The target was the 16S rRNA aminocarboxypropyltransferase from Candidatus Lokiarchaeota.

Target sequence: MAEPGQDPPAEHEATHRVPFPVQLHVLHLDQDDPKKCTSRKLNRFGLVRIHPSLRTVPVHSIKLDPFADAILGPGDRNAMLRSGLTVIDCSWNETTEGMFKRMRLKNGRRLGVDFLAANPINYAIPGKLSSVEALAASLIITGFLGEAEFLLSKFAWGHTFLELNAARIAEIKASFIDKGM

Starting binder: MEVDVFFSENVNAYIAEADLDGARVMLFMSKDGEVLAHPVLSEDGRPLSPEELRRLVEEAKRIARERLR

Modelled complex:
């Protein structure tokens, strides 16, 4: 019988894989400013998959879509565990907004809670979230607080997101207690 | 320039993607074949000139219409 304690020198940091229970995806449509792209930083840590195209986005993943009719909630937890979570990283202007309003992303959800952004570009602006903040907000809403904290820890301003939204997060945590765990 | 047209189950529509020297554009086709949007993605953040963008969009439309005929 083979011994389970045999960990190859997993090549140290070669993979940087963190066994997240939810597979994270980013549809990256931005044309500007790779220095500000939180999605690329998360990808370098092996924490998200970046998709330059809808061709490879998992069809059954929950899509965070600001124009969806359905609101993301604790009931989406199992679907996220099965099929992953996808956020859209694009410049939200009149053209892109018009596009996504007319297109219905399969399994689309919007945030029902207006989280305040902590990223330097949109500091303290409700709803102007970077990709890492959108992922973190979605994870918090669906009961993955530790995972959200881990993603945010990769950014110097990431802890500030939790501080700015502490009351919102507390309300969300309280709702999980009411639902019996 | 390469243009690729495919059906996306994520949006239940045809999408045209085009690459030009490290820049990328994506066009969403409506049910009646109209182009709904053309986000521009540059691999290194380099903006496209208006003429490059126009050529890319026109070629992507032509190919997409051939696929939909």
């Amino acid at each position: 019988m083979a011994e389970p304690g045999q960990d190859p020198p997993a090549e140290h940091e070669a993979t940087h894989r963190v066994p997240f229970p939810v597979q994270l995806h980013v549809l990256h449509l931005d044309q500007d400013d790779p220095k500000k792209c939180t999605s690329r930083k998360l990808n370098r840590f092996g924490l998200v998959r970046i998709h330059p195209s809808l061709r490879t986005v998992p069809v059954h993943s929950i899509k965070l879509d600001p124009f969806a009719d359905a609101i993301l909630g604790p009931g989406d937890r199992n679907a996220m565990l099965r099929s992953g979570l996808t956020v859209i990283d694009c410049s939200w202007n009149e053209t892109t907004e018009g596009m996504f309003k007319r297109m219905r992303l399969k399994n689309g959800r919007r945030l029902g809670v207006d989280f305040l952004a902590a990223n330097p570009i949109n500091y303290a602006i409700p709803g102007k979230l970077s990709s890492v903040e959108a992922l973190a907000a979605s994870l918090i809403i669906t009961g993955f607080l530790g995972e959200a904290e881990f993603l945010l820890s990769k950014f110097a301003w990431g802890h500030t997101f939790l501080e700015l939204n502490a009351a919102r997060i507390a309300e969300i945590k309280a709702s999980f207690i009411d639902k019996g765990m | 320039m390469e243009v690729d047209v495919f059906f996306s189950e994520n949006v239940n529509a045809y999408i045209a993607e085009a690459d030009l020297d490290g820049a990328r554009v994506m066009l969403f086709m409506s049910k009646d074949g109209e182009v709904l949007a053309h986000p521009v993605l540059s691999e290194d953040g380099r903006p496209l000139s208006p003429e490059e963008l126009r050529r890319l969009v026109e070629e992507a439309k032509r190919i997409a219409r051939e696929r939909l005929r």

All structures here were computed models of the binder with its target, and every binding outcome was predicted from them rather than measured.

The first variant was N10->Y. This binder loop asparagine had rested against target L54 and V57 and hydrogen-bonded to K63 and the backbones of V57 and K106. Predicted affinity decreased sharply, and no reliable pose emerged. A bulky ring probably could not reproduce the amide's close-fitting hydrogen bonds.

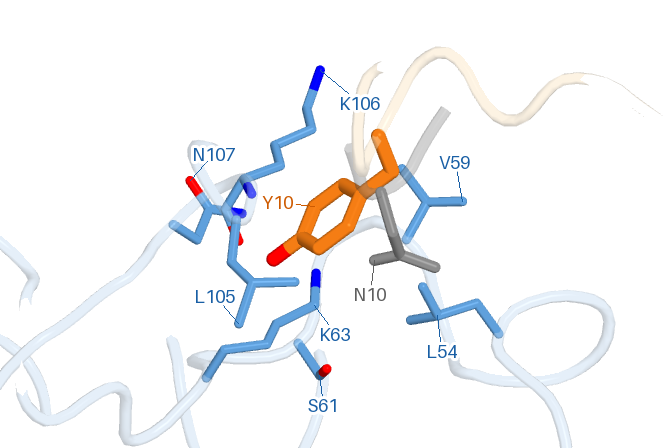
N10->Y overlaid on the earlier pose near target L54, K63 and K106, with the old side chain gray, the new one orange and target residues blue. Here and below, any dashes link polar atoms that lie close in one sampled model; the text follows the consensus of the predictions, so the two can differ.

M26->R and E43->D were made together on the starting design. M26, on the third strand, had lain against target L29, while E43, in a loop, only grazed target R40. The variant was expected to be a much weaker binder and could not be placed with confidence. A charge against a leucine was the likelier culprit, though the mutations were not separated.

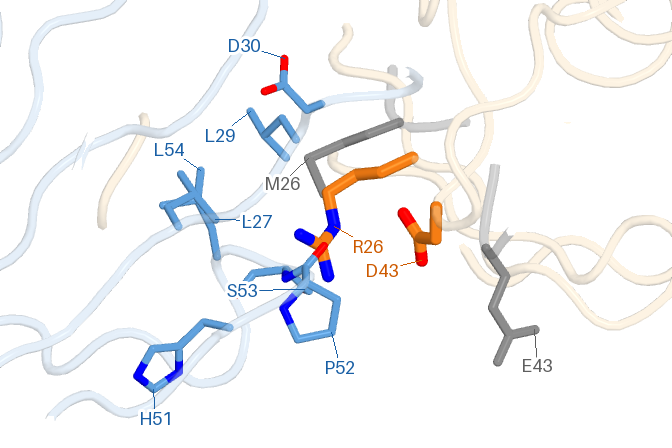
M26->R and E43->D overlaid on the earlier pose, with target L29, D30 and P52.

Next, L41->A was paired with E43->V. L41, on the fourth strand, had only brushed target L29, D30 and Q31, and E43 had its marginal contact with target R40. The modelled interaction got stronger, and this became the working design. The binder shifted: the A41 backbone hydrogen-bonded to target T95, while V43 packed against L29 and T96 and bonded through its backbone to N93. Binder R24 also reached the target P52 backbone. The pair seemed to let this edge settle closer, despite bringing binder D44 near the like-charged target D30.

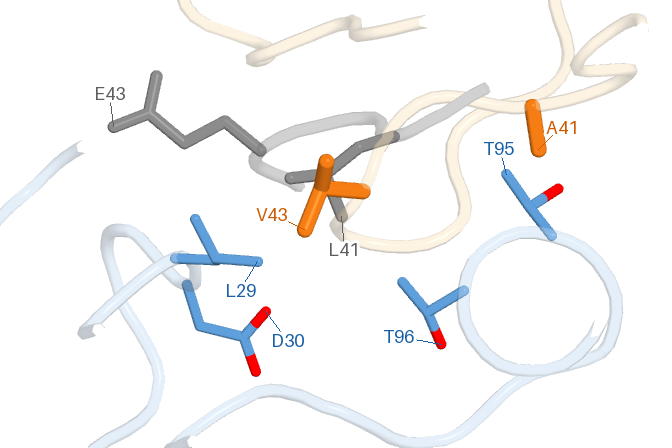
L41->A and E43->V beside target L29, D30, T95 and T96, with the old binder overlaid on the new pose.

N10->D changed an amide that still touched target L54 and bonded to V57, K63 and K106. Predicted affinity fell steeply, with no dependable pose. Aspartate is nearly the same size but its side chain cannot donate a hydrogen bond, which suggested that the V57 backbone needed a donor.

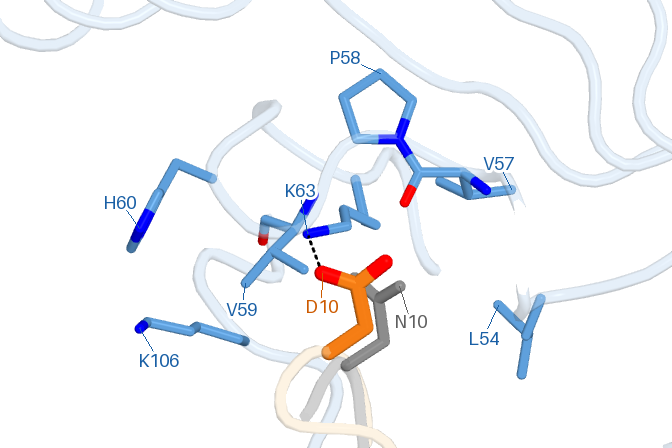
N10->D among target L54, V57, K63 and K106.

M26->F replaced a methionine that now lay against both target L29 and M99. This variant was expected to be a weaker binder. The ring kept both partners, but binder L36 lost target M103 and A41 lost its bond to T95. A rigid ring may have propped the sheet away where methionine could bend.

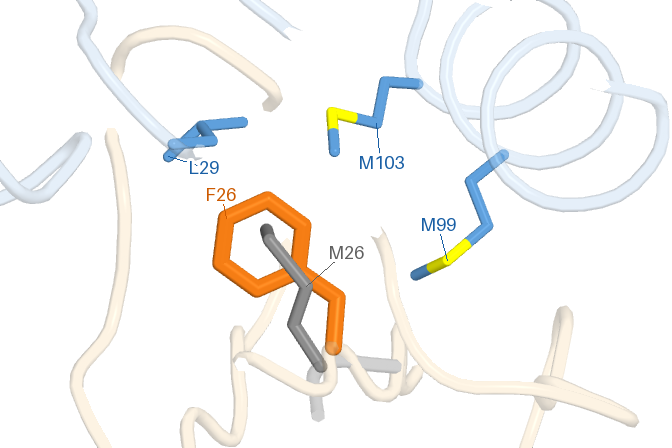
M26->F with target L29, M99 and M103.

P39->A altered a fourth-strand proline that made only glancing contact with target T95. Predicted affinity increased, and the mutation joined the working design. A39 nestled against target T95, T96 and M99. Binder E17 gained a hydrogen bond to the target L54 backbone and F28 reached R102, although a few contacts, including the A41 bond to T95, were lost. Removing the proline ring probably let the strand sit more snugly against the target helix.

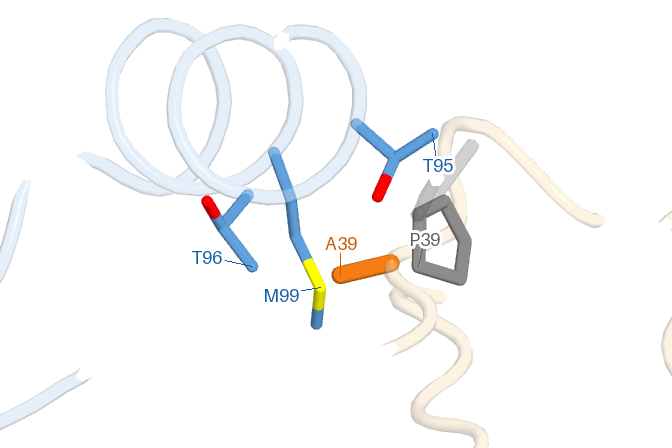
P39->A against target T95, T96 and M99, with the old binder overlaid on the new pose.

V11->L enlarged a loop residue that packed against target M103 and L105. The modelled interaction got much weaker. Leucine kept those contacts and added target L54, but binder I15 lost L54 and F28 lost R102. The longer side chain apparently gained its contact by displacing its neighbours.

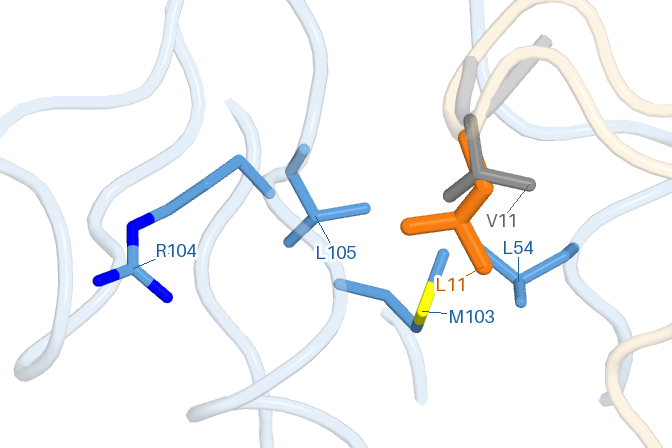
V11->L with target L54, M103 and L105.

K61->R lay on the binder's helix, where the lysine had no persistent contact with the target. Predicted affinity was essentially unchanged, and the mutation was not kept. Arginine made no lasting contact either, as suited a conservative change away from the interface.

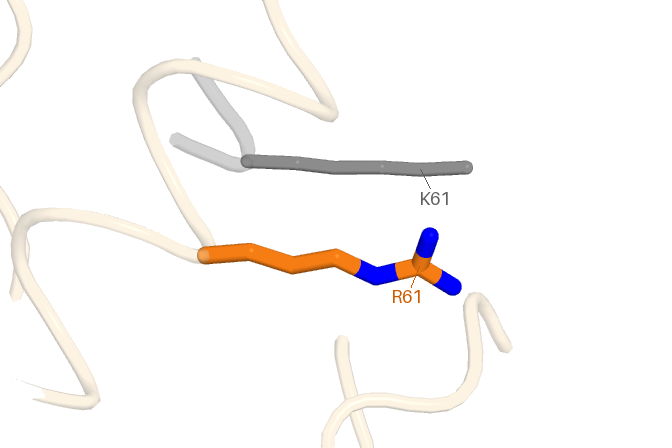
K61->R, with the old binder overlaid on the new pose and no target residue near enough to draw.

F6->Y and L27->F came as a pair. F6, on the first strand, had packed against target L54 and R55, while L27 scarcely reached M99. The modelled interaction weakened. Y6 kept the packing and added hydrogen bonds to the target L54 and R55 backbones, but binder E17 lost its bonds to S53 and L54, and F27 had no stable contact. The hydroxyl may have competed with E17, though an effect of F27 could not be excluded.

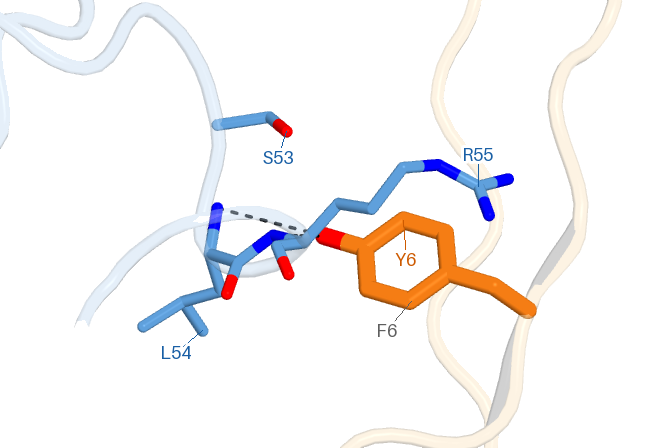
F6->Y beside target S53, L54 and R55.

Another variant combined D4->K, A39->V and V43->E. D4 had formed a salt bridge with target R55, A39 had fitted against T95, T96 and M99, and V43 had come to rest on Q31. The result was expected to be a far weaker binder. K4 now faced the like-charged R55, V39 lost T95, and E43 hardly touched Q31. The binder V40 backbone also lost its bonds to target N93 and T95, and E17 its bond to L54. Charge repulsion and crowding under the fourth strand could both have contributed.

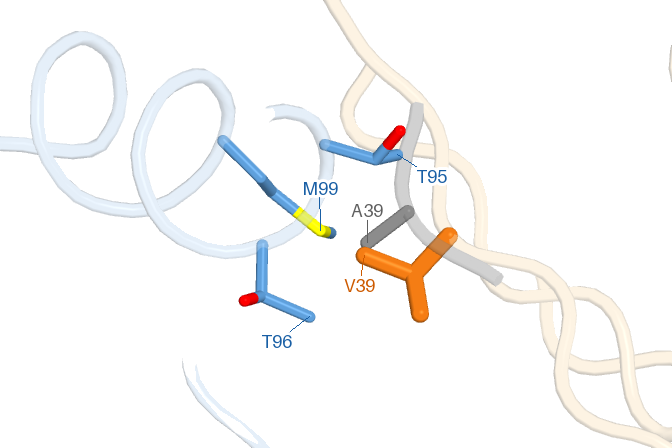
A39->V against target T95, T96 and M99.

R24->K changed the third-strand residue that hydrogen-bonded to the target P52 backbone. The modelled interaction stayed about the same, so arginine was retained. Lysine made the same bond, suggesting that either long, basic donor would serve.

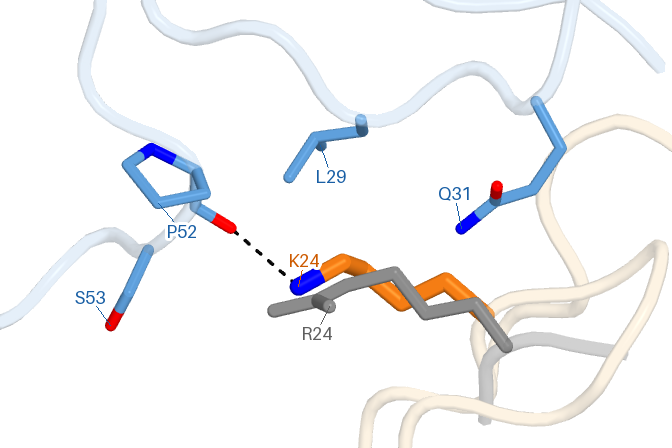
R24->K near target Q31, P52 and S53.

N10->E returned to the asparagine that touched target L54 and bonded to V57, K63 and K106. Predicted affinity decreased. Glutamate formed a salt bridge with target K63 and leaned on L105 and K106, but gave up L54 and the bonds to the target backbone. Its extra reach may explain why it held a pose when aspartate did not, yet the ion pair seemed a poor substitute for the amide's network.

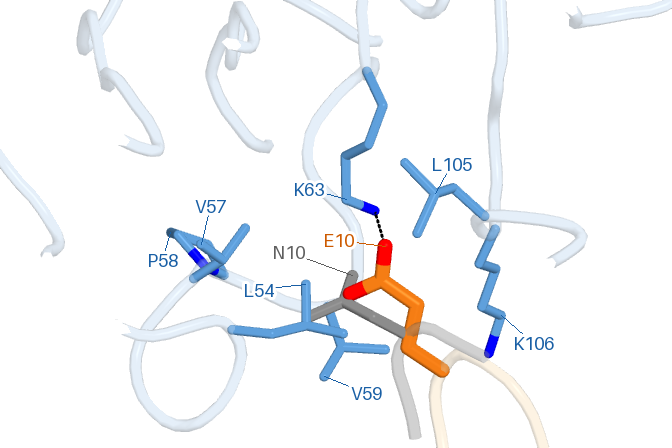
N10->E with target V57, K63, L105 and K106.

I15->K was combined with R24->E. I15, on the second strand, had packed against target L54, and R24 had bonded to the P52 backbone. The modelled interaction got far weaker, leaving no trustworthy pose. Either change was a plausible cause, since one put a charge on a hydrophobic contact and the other offered an acid to a backbone carbonyl.

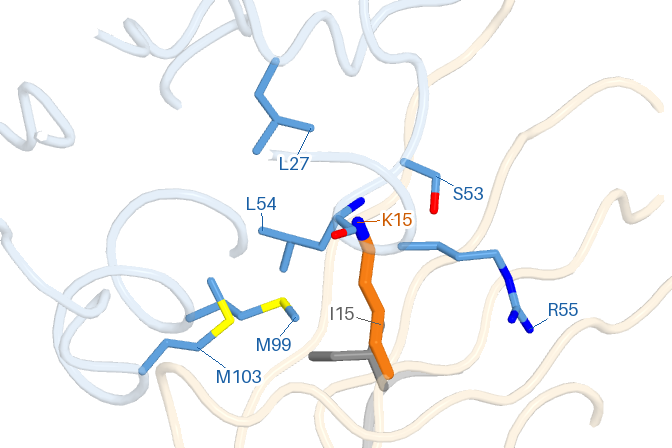
I15->K overlaid on the earlier pose, near target L54, M99 and M103.

D4->F and E17->R replaced two acids, the first paired with target R55 and the second bonded to S53 and the L54 backbone. Predicted affinity dropped heavily, and the binder found no well-defined position. Losing the salt bridge while adding a positive charge near target R55 probably spoiled this polar patch, though the share of each mutation was unknown.

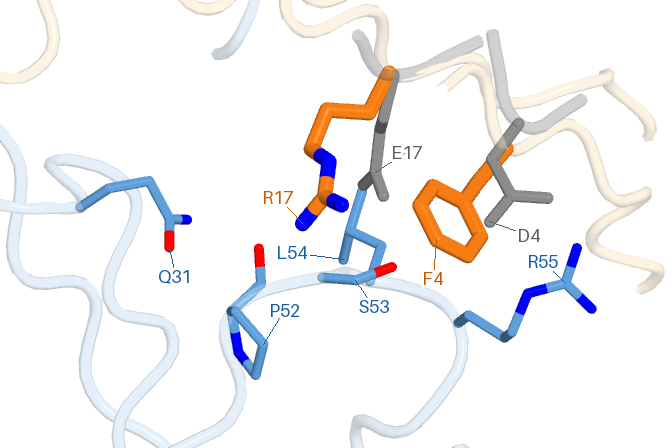
D4->F and E17->R overlaid on the earlier pose, with target S53, L54 and R55.

A41->I, V43->Q and R67->Q were introduced together. A41 had just skimmed target D30, V43 had packed against Q31, and R67, on the binder helix, had no regular partner on the target. This variant was expected to be a stronger binder and became the working design. I41 packed against target L29 and T96, while Q43 kept the Q31 contact and hydrogen-bonded to the L29 and Q31 backbones. Q67 stayed clear of the target, so the gain probably came from the other two, although none was tested alone.

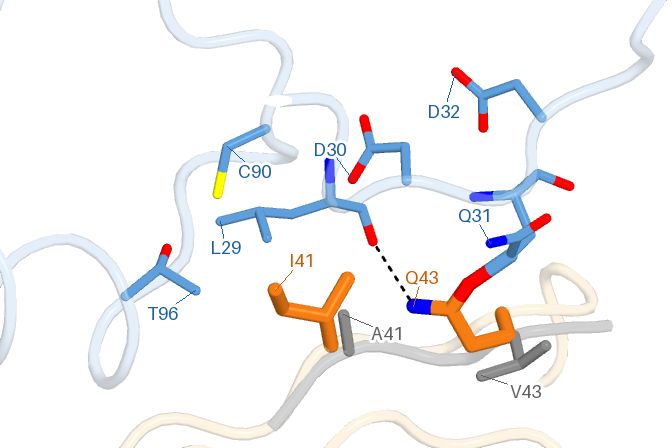
A41->I and V43->Q with target L29, D30, Q31 and T96.

A13->L enlarged a second-strand alanine that had no consistent target contact. The modelled interaction became much weaker. Leucine found no steady partner either, while binder V11 lost target L105, E17 lost its L54 bond, and F28 exchanged R102 for L54. The damage looked indirect, perhaps from the extra bulk disturbing neighbouring side chains.

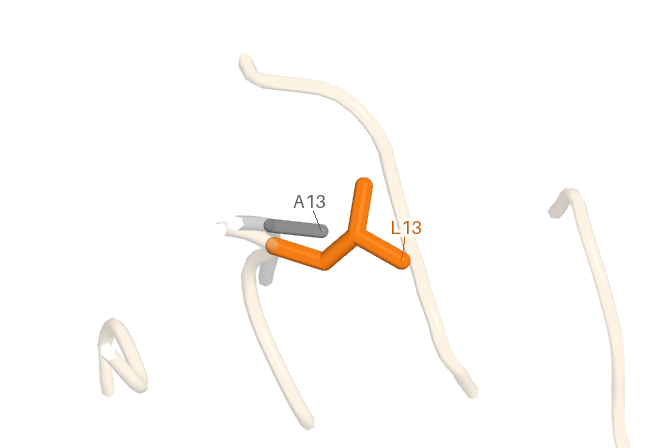
A13->L, with no target residue close enough to draw.

A13->L was also tried with M26->L and H38->F. In the working design A13 made no sustained contact, M26 lay against target L29 and M99, and H38 lightly touched T95 and M99. Predicted affinity decreased, though less than with A13->L alone. L13 now reached target M103, L26 kept both partners, and F38 packed against T95. However, binder E17 again lost its L54 bond, and F28 and L36 lost contacts with R102. The companion mutations may have partly offset the bulk at position 13.

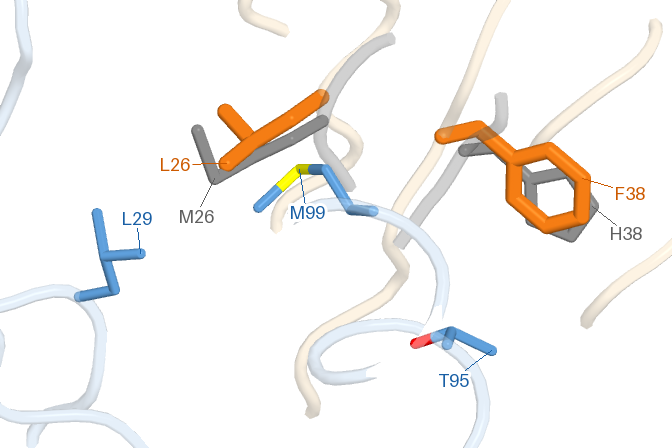
M26->L and H38->F with target L29, T95 and M99.

The best design overall therefore carried P39->A, L41->I, E43->Q and R67->Q, with positions 41 and 43 having passed through alanine and valine. It was expected to be a much stronger binder than the starting design, and its interface was modelled with confidence.

Final binder: MEVDVFFSENVNAYIAEADLDGARVMLFMSKDGEVLAHAVISQDGRPLSPEELRRLVEEAKRIAREQLR

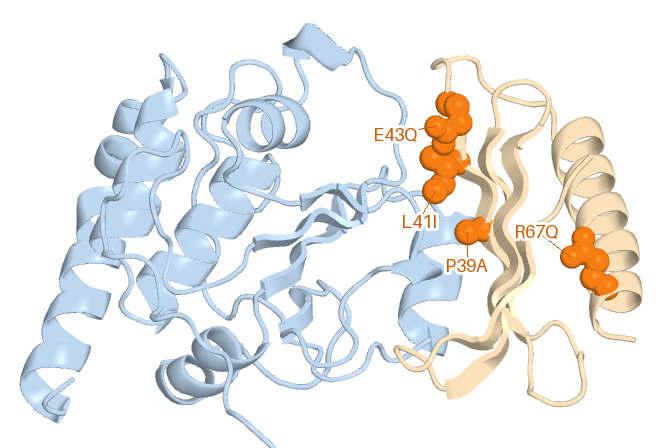
The final complex, with the target pale blue, the binder pale orange and side chains that differ from the start as orange spheres.

The predictions favored a binder sheet that covered target L29, L54, M99, M103 and L105 with well-fitted hydrophobic side chains: F6, V11, I15, M26, F28 and I41. Around these they favored asparagine at binder position 10 for target V57, K63 and K106, acids at 4 and 17 for R55 and the S53 and L54 segment, and arginine or lysine at 24 for the P52 backbone. Along the fourth strand, the preferred arrangement had a small alanine at 39, the V40 backbone bonded to target N93 and T95, and glutamine at 43 reaching the L29 and Q31 backbones.

The models argued against replacing N10 and against extra bulk at binder positions 11, 13 and 26. From combined mutations only, they also disfavored valine at 39, charges on the hydrophobic face and positive residues near target R55. A new contact was generally not worth having when it cost the neighbouring residues theirs.